Student: Near the C-terminus of our target, the transcription and mRNA export factor SUS1 from Mortierellaceae, a glutamate sits beside an aspartate, making an acidic spot on a helix. The binder is an antibody Fv.

Target: MYRHQLNSGPERHRTAPSMSSLTNDNLRSNLHRELVESGKRDQLVELLRARLIESGWRDDLKAYTKERIQSRETTMSVDEVIKEVGPHARATVPDKVKTELLALVSTFIEDNM

Starting design: VH: EVQLQESGPSLVKPSQTLSLTCSVTGDSKNVKRLSWIRKFPGNKLEYMGYIAGDGFTYYHPSLKSRISITRDTSKNQHYLQLSSVTTEDTATYYCANGSLSYWGEGTLVTVSA VL: DIVLTQSPATLSVTPGDSVSLSCRASQSVDVRLHWYQQKSHESPRLLIKYESVSESGIPSRFSGSGSGTDFTLSINSVETEDFGMYFCQQSYSLPRTFGGGTKLEIK

Predicted structure:
Amino acid sequence: MYRHQLNSGPERHRTAPSMSSLTNDNLRSNLHRELVESGKRDQLVELLRARLIESGWRDDLKAYTKERIQSRETTMSVDEVIKEVGPHARATVPDKVKTELLALVSTFIEDNM
Amino acid sequence: EVQLQESGPSLVKPSQTLSLTCSVTGDSKNVKRLSWIRKFPGNKLEYMGYIAGDGFTYYHPSLKSRISITRDTSKNQHYLQLSSVTTEDTATYYCANGSLSYWGEGTLVTVSA
Amino acid sequence: DIVLTQSPATLSVTPGDSVSLSCRASQSVDVRLHWYQQKSHESPRLLIKYESVSESGIPSRFSGSGSGTDFTLSINSVETEDFGMYFCQQSYSLPRTFGGGTKLEIK
Repeated sequence: MYRHQLNSGPERHRTAPSMSSLTNDNLRSNLHRELVESGKRDQLVELLRARLIESGWRDDLKAYTKERIQSRETTMSVDEVIKEVGPHARATVPDKVKTELLALVSTFIEDNM
Repeated sequence: EVQLQESGPSLVKPSQTLSLTCSVTGDSKNVKRLSWIRKFPGNKLEYMGYIAGDGFTYYHPSLKSRISITRDTSKNQHYLQLSSVTTEDTATYYCANGSLSYWGEGTLVTVSA
Repeated sequence: DIVLTQSPATLSVTPGDSVSLSCRASQSVDVRLHWYQQKSHESPRLLIKYESVSESGIPSRFSGSGSGTDFTLSINSVETEDFGMYFCQQSYSLPRTFGGGTKLEIK
């Protein structure tokens, strides 16, 4: 049985993704696979860690976590600590760090996909 | 490092087809998307289109009826063809990578009778 | 198409001055605004990507700021090698578009 070919060119345009388009499930799956297969995922994770430490985010989060634990009458489990401080940790990631990560991921997409 | 170099005729007559080659040397396996840009007299830059690693092409709508971007991966060469040229196509033509972080030296093409 | 309007068209300065170049987009381009330098007889050189992220090897005196529709390239203490054209470029939507440029020249 023959294959149907609609057009010799692509049916849709590709662009570098915006911040909102990085949540597209198809783009996210393809991006994740390419980042892992290229080794860039591990490189970006290490960079993110370094930037968060340099920004003071890690030290600030340690101080916040210690205060939340010490304010309790009872001992907290690891899971309780994560639930207590997780939202604060995500909310306090510096915008500069987010911007750099987006730029590096977007550059990777434009050069490799 | 990646080097990009345009080549082709510097003078083309009206109604002819402008044909340019972009040669990619150095770390060429990291240049999967290749763009063409031109700069008109008066410093106006126009993004003409690109070819992606999987062969998908994008063309500027104003050029879509006259432009073709192709490649020969075995030679690390990319090609621009612009048909039915007029004096308004006189410009310096550049090739660049996907993120436009590496640019060729550019080649001036004059369209004149 | 997204129109990028750069101002001023020409900026005359003495080396050592600090300057700001403006780029205004006809609609939001989020942070997908990039800055290039082009000197006479040279190719464009990427300076700042995604609004504020410096390209590797770019002197720290160059910085970018802004968001959405209003963007600024700042050059702290202009050096003699900085004279030339400066372009902004958006990659938010196709076609990618460039601004008309700002010429930075010696006073």

How does the antibody meet that glutamate?

Tutor: Every complex here is a computed model, and every outcome a prediction drawn from it rather than a measurement. Numbering runs sequentially along each chain, not by an antibody scheme. The glutamate, target E110, forms a salt bridge with light-chain R96, while target D111 hydrogen-bonds to heavy-chain S99. The antibody also reaches a loop around target R14. Each variant is built on and compared with the best design so far, the template.

Student: What happens with heavy-chain G98A + light-chain R32L?

Tutor: Computed binding goes down sharply. In the template, heavy-chain G98 in CDR-H3 grazes target E110 and D111, while light-chain R32 in CDR-L1 lies against target P17 and S18 and hydrogen-bonds to the proline's backbone. Leucine's side chain cannot make that bond, but the variant has no reliable pose, and either mutation could be responsible.

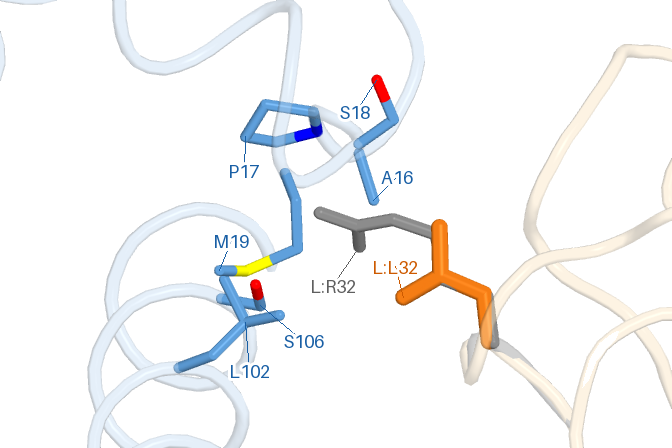
Light-chain R32L laid onto the template's pose, with the old side chain gray, the new one orange, and target residues, including P17 and S18, blue. Dashes in these pictures mark polar contacts in a single prediction; only those that persist from model to model count as bonds in the text.

Student: And heavy-chain F56L?

Tutor: It is predicted to be neutral. The CDR-H2 phenylalanine rests on target R12 and R14, whereas leucine finds no lasting contact. The antibody shifts, also losing hydrogen bonds to target P17 and E110. The contacts don't explain why these losses cost so little.

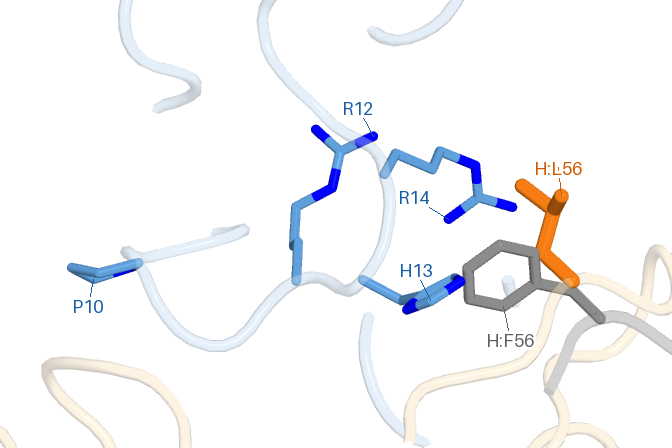
Heavy-chain F56L beside target R12, H13 and R14.

Student: How about heavy-chain S99A + light-chain D30P?

Tutor: That variant ranks far lower. Heavy-chain S99 holds target D111 through both backbone and side chain, and alanine lacks the hydroxyl. Light-chain D30 has no stable contact, though proline could distort CDR-L1. With no trustworthy pose, both explanations remain open.

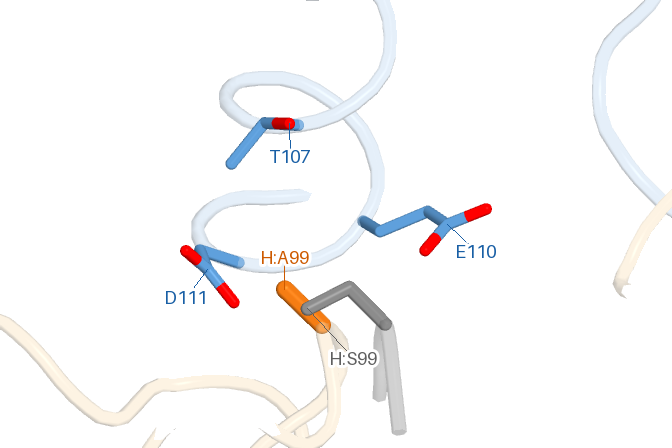
Heavy-chain S99A with target T107, E110 and D111.

Student: What does heavy-chain G98Y + light-chain L94N do?

Tutor: It is predicted to be strongly deleterious, and its placement is uncertain. A bulky ring replaces a glycine right beside target E110 and D111, so crowding is plausible. However, the CDR-L3 leucine that rests on target T15 changes too.

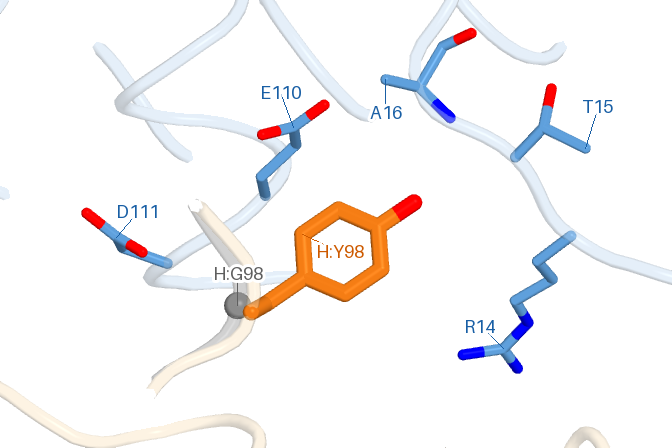
Heavy-chain G98Y laid onto the template's pose, near target T15, E110 and D111.

Student: And light-chain Y50A?

Tutor: Computed binding goes down. This CDR-L2 tyrosine covers target A103 and S106 and hydrogen-bonds to target E110. No dependable pose emerges for alanine, which is probably too short to cover that stretch of helix.

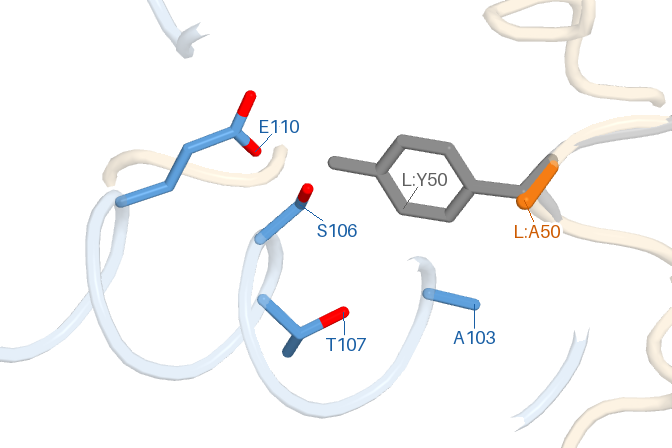
Light-chain Y50A laid onto the template's pose, facing target A103, S106 and E110.

Student: What about light-chain Y50H+V53F?

Tutor: It ranks lower, with no clear binding position. Histidine offers a smaller, more polar ring than tyrosine, while phenylalanine enlarges a valine that fits against target T99, E100 and A103. Either could spoil the fit along the helix.

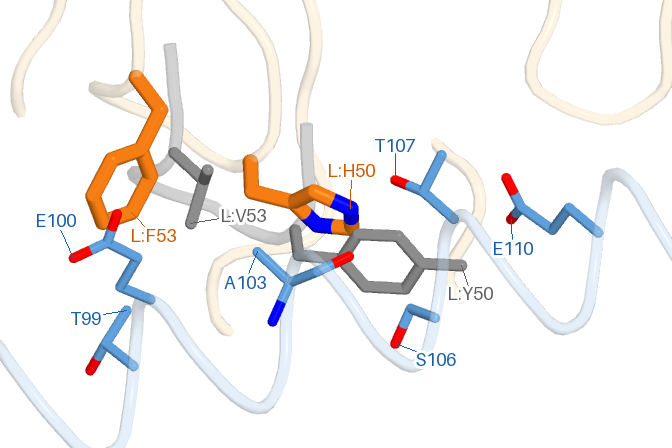
Light-chain Y50H+V53F with target T99, E100, A103 and S106.

Student: How does light-chain L94N fare alone?

Tutor: Computed binding goes up, and this becomes the template. Leucine's contact with target T15 gives way to a glancing one with target H13. The antibody shifts, and heavy-chain R33 gains a salt bridge to target E110, while light-chain Y50 loses its bond to that glutamate and light-chain R32 leaves target S18. The benefit may come from this repositioning. It also points to heavy-chain G98Y as the problem in the earlier pair.

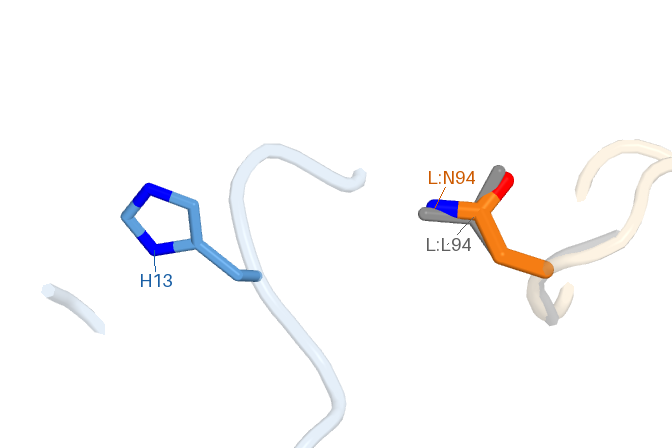
Light-chain L94N near target H13, with the old binder laid onto the new pose.

Student: What comes of heavy-chain K32L+D54N?

Tutor: The ranking hardly moves. In CDR-H1, leucine keeps lysine's contact with target N112 and gains a backbone hydrogen bond to target D111 as heavy-chain R33 loses one. In CDR-H2, asparagine gives up aspartate's salt bridge to target R14. That bridge may be dispensable, or its loss offset.

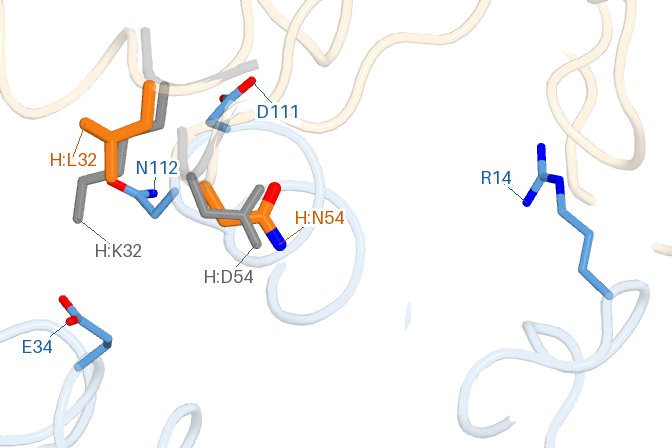
Heavy-chain K32L+D54N with target R14, D111 and N112.

Student: And heavy-chain N30T+F56K?

Tutor: The pair is predicted to be beneficial and joins the template. Threonine brushes target D111, where asparagine had no regular partner. Lysine abandons phenylalanine's packing against target H13 and R14. In the shifted pose, heavy-chain D54 loses its salt bridge and heavy-chain G98 its backbone bond to target D111. These contacts don't account for the gain, and neither mutation can be credited alone.

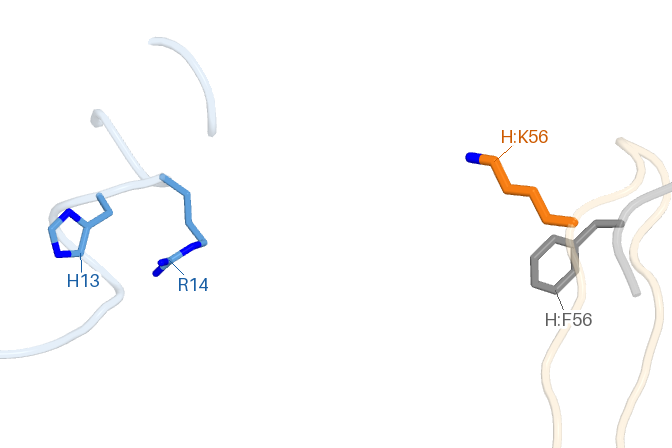
Heavy-chain F56K with target H13 and R14.

Student: What about heavy-chain R33Y+S99R?

Tutor: Computed binding goes down steeply, and the variant cannot be placed reliably. Heavy-chain R33 bonds to target E110 through its side chain and to target D111 through its backbone. Tyrosine removes its positive charge, while arginine at heavy-chain 99 may be too long for serine's place against target D111, despite the attractive charge.

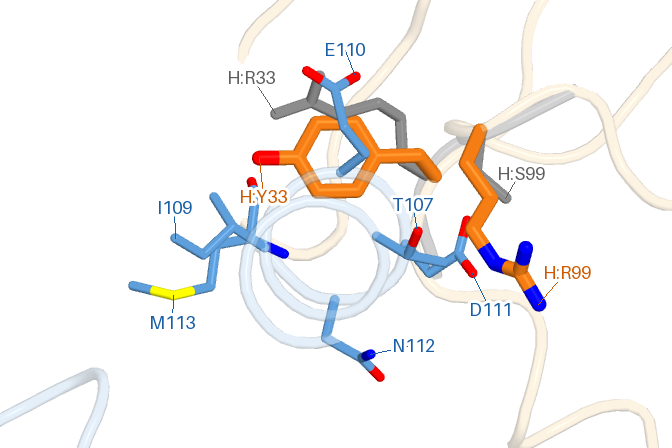
Heavy-chain R33Y+S99R laid onto the template's pose, around target E110 and D111.

Student: What does heavy-chain L34W do?

Tutor: It ranks about level. Neither side chain at this CDR-H1 position holds the target. As the pose adjusts, heavy-chain residues 30 to 32 gain contacts with target D111 and N112, while heavy-chain R33 loses packing against target E110. The template keeps leucine.

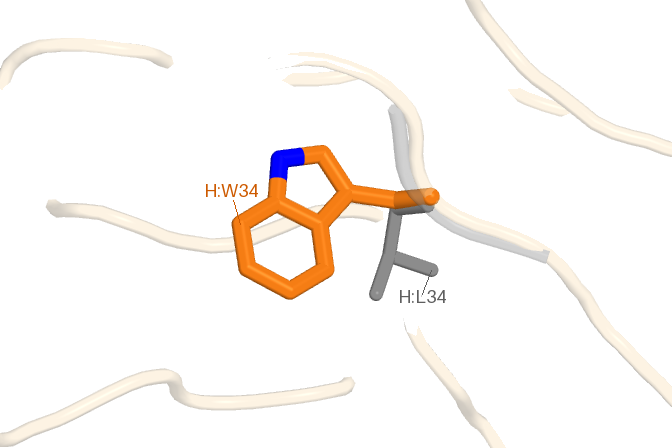
Heavy-chain L34W, with the old binder laid onto the new pose and no target residue close enough to draw.

Student: And heavy-chain R33N + light-chain Y50L?

Tutor: This is predicted to be deleterious. Asparagine keeps the bonds to the target backbone but loses the salt bridge with target E110. Leucine still touches target A103 but no longer S106. Lost charge or reduced helix coverage could be the cause, and a regained bond from heavy-chain G98 to target D111 apparently doesn't compensate.

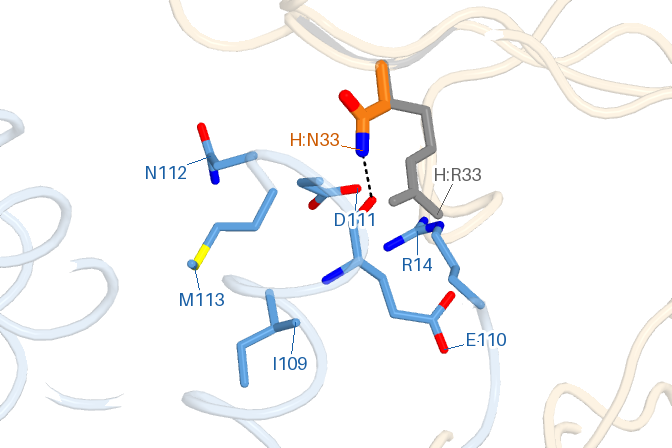
Heavy-chain R33N near target E110 and D111, with the old binder laid onto the new pose.

Student: How does heavy-chain S99N + light-chain V31Y compare?

Tutor: It ranks lower. Asparagine preserves the bonds to target D111 and adds packing there and on T107. Tyrosine, replacing a valine that only skims target L102, leans on that residue and hydrogen-bonds to target S106. Elsewhere, heavy-chain K32 loses a salt bridge to target E34, and light-chain V53 leaves target E100. Larger side chains may gain local contacts at the expense of the wider fit.

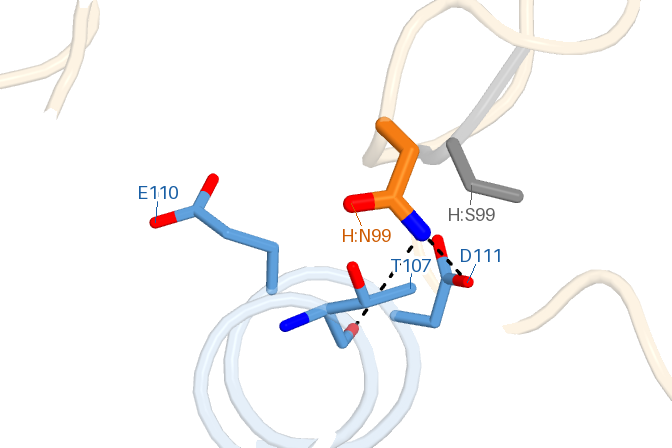
Heavy-chain S99N with target T107, E110 and D111.

Student: What about heavy-chain G98S + light-chain V53T?

Tutor: Computed binding is essentially unchanged, so the template stays. Serine settles against target E110, which glycine only grazed. Threonine keeps target A103 but loses T99 and E100, and heavy-chain K32 loses contacts too. A small side chain apparently fits at heavy-chain 98, which cautions against blaming the earlier alanine's size.

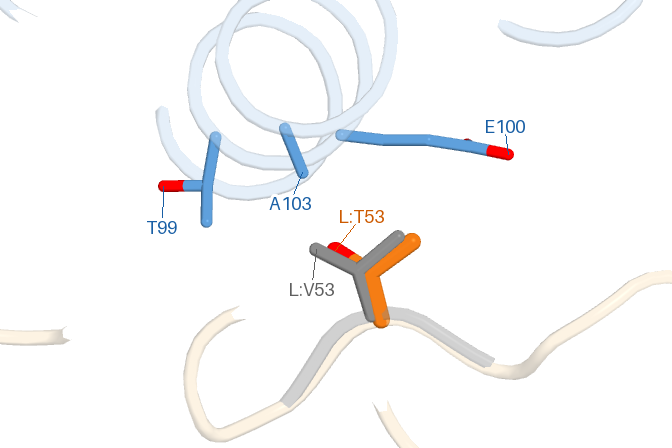
Light-chain V53T by target T99, E100 and A103, with the old binder laid onto the new pose.

Student: And heavy-chain S28I?

Tutor: The prediction is neutral, and it isn't carried forward. Neither residue at this CDR-H1 position engages the target. Nearby, heavy-chain K32 gains a backbone bond to target D111, and heavy-chain R33 loses packing against target E110.

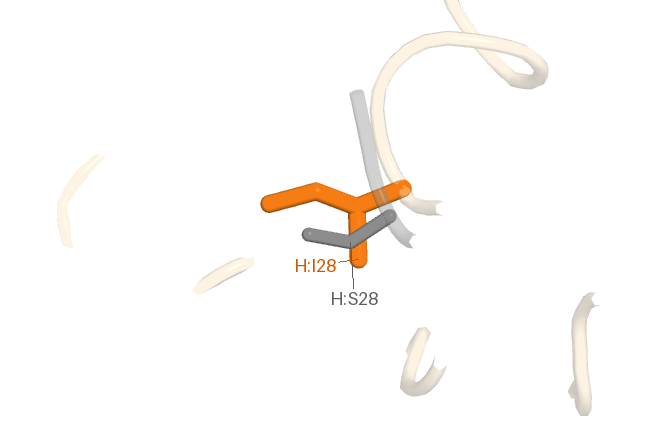
Heavy-chain S28I, with no target residue near enough to draw.

Student: What happens with heavy-chain S99H + light-chain Y50K?

Tutor: It ranks far lower and yields no convincing pose. Histidine may crowd target D111 where serine bonds to it, and lysine lacks the flat ring that covers target A103 and S106. Their effects cannot be separated.

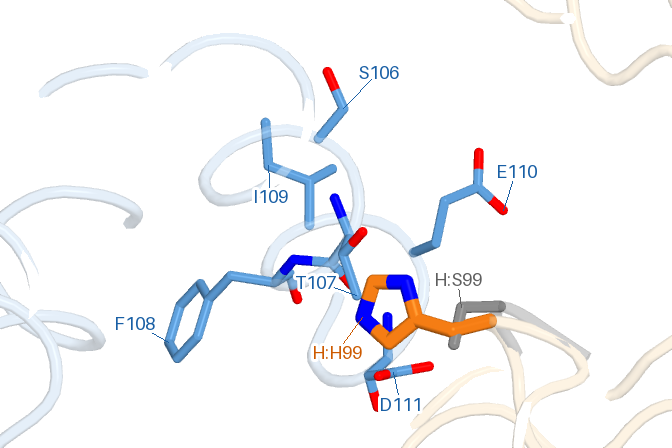
Heavy-chain S99H laid onto the template's pose, near target T107, E110 and D111.

Student: And heavy-chain R33K + light-chain V31E?

Tutor: Computed binding goes up, making this the template. Lysine loses arginine's salt bridge to target E110, but keeps the bonds to the backbone of target E110 and D111 and adds one to that of M113. Glutamate drops valine's faint contact with target L102. The pose shifts, and light-chain Y92 gains a hydrogen bond to target R14. Lysine may suit the exposed carbonyls at the helix end, though neither mutation is isolated.

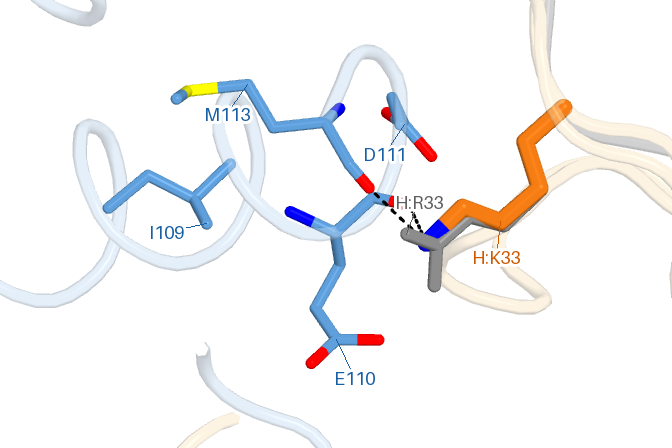
Heavy-chain R33K with target E110, D111 and M113, the old binder laid onto the new pose.

Student: Which design comes out best overall?

Tutor: The one carrying heavy-chain N30T+R33K+F56K and light-chain V31E+L94N. It ranks far higher than the start, and its predicted interface has moderate confidence.

Final design: VH: EVQLQESGPSLVKPSQTLSLTCSVTGDSKTVKKLSWIRKFPGNKLEYMGYIAGDGKTYYHPSLKSRISITRDTSKNQHYLQLSSVTTEDTATYYCANGSLSYWGEGTLVTVSA VL: DIVLTQSPATLSVTPGDSVSLSCRASQSVDERLHWYQQKSHESPRLLIKYESVSESGIPSRFSGSGSGTDFTLSINSVETEDFGMYFCQQSYSNPRTFGGGTKLEIK

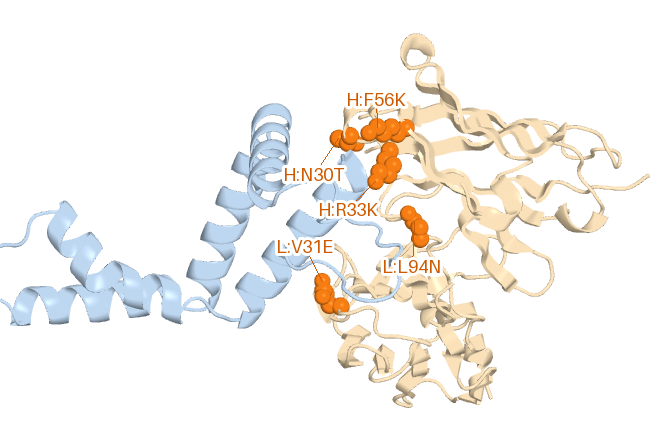
The final complex, with the target pale blue, the binder pale orange, and side chains that differ from the start as orange spheres.

Student: So what does this target want from a binder?

Tutor: The predictions favor hydrogen-bond donors and well-placed positive charge around the acidic helix end. Heavy-chain S99 and N97 bond to target D111, heavy-chain K33 meets the backbone there, and light-chain R96 pairs with target E110. Farther back along the helix, they favor aromatic light-chain Y50 over target A103 and S106, with a compact residue at light-chain 53. Target loop residues H13 to T15 take hydrogen bonds from light-chain S91, Y92 and N94, largely through the backbone, and asparagine outranks leucine at that last position. Heavy-chain 56 needs no ring.

The predictions argue against a bulky residue at heavy-chain 98, and against replacing heavy-chain S99 or light-chain Y50. Every variant that changes either of those two ranks lower, though only the tyrosine is also mutated alone.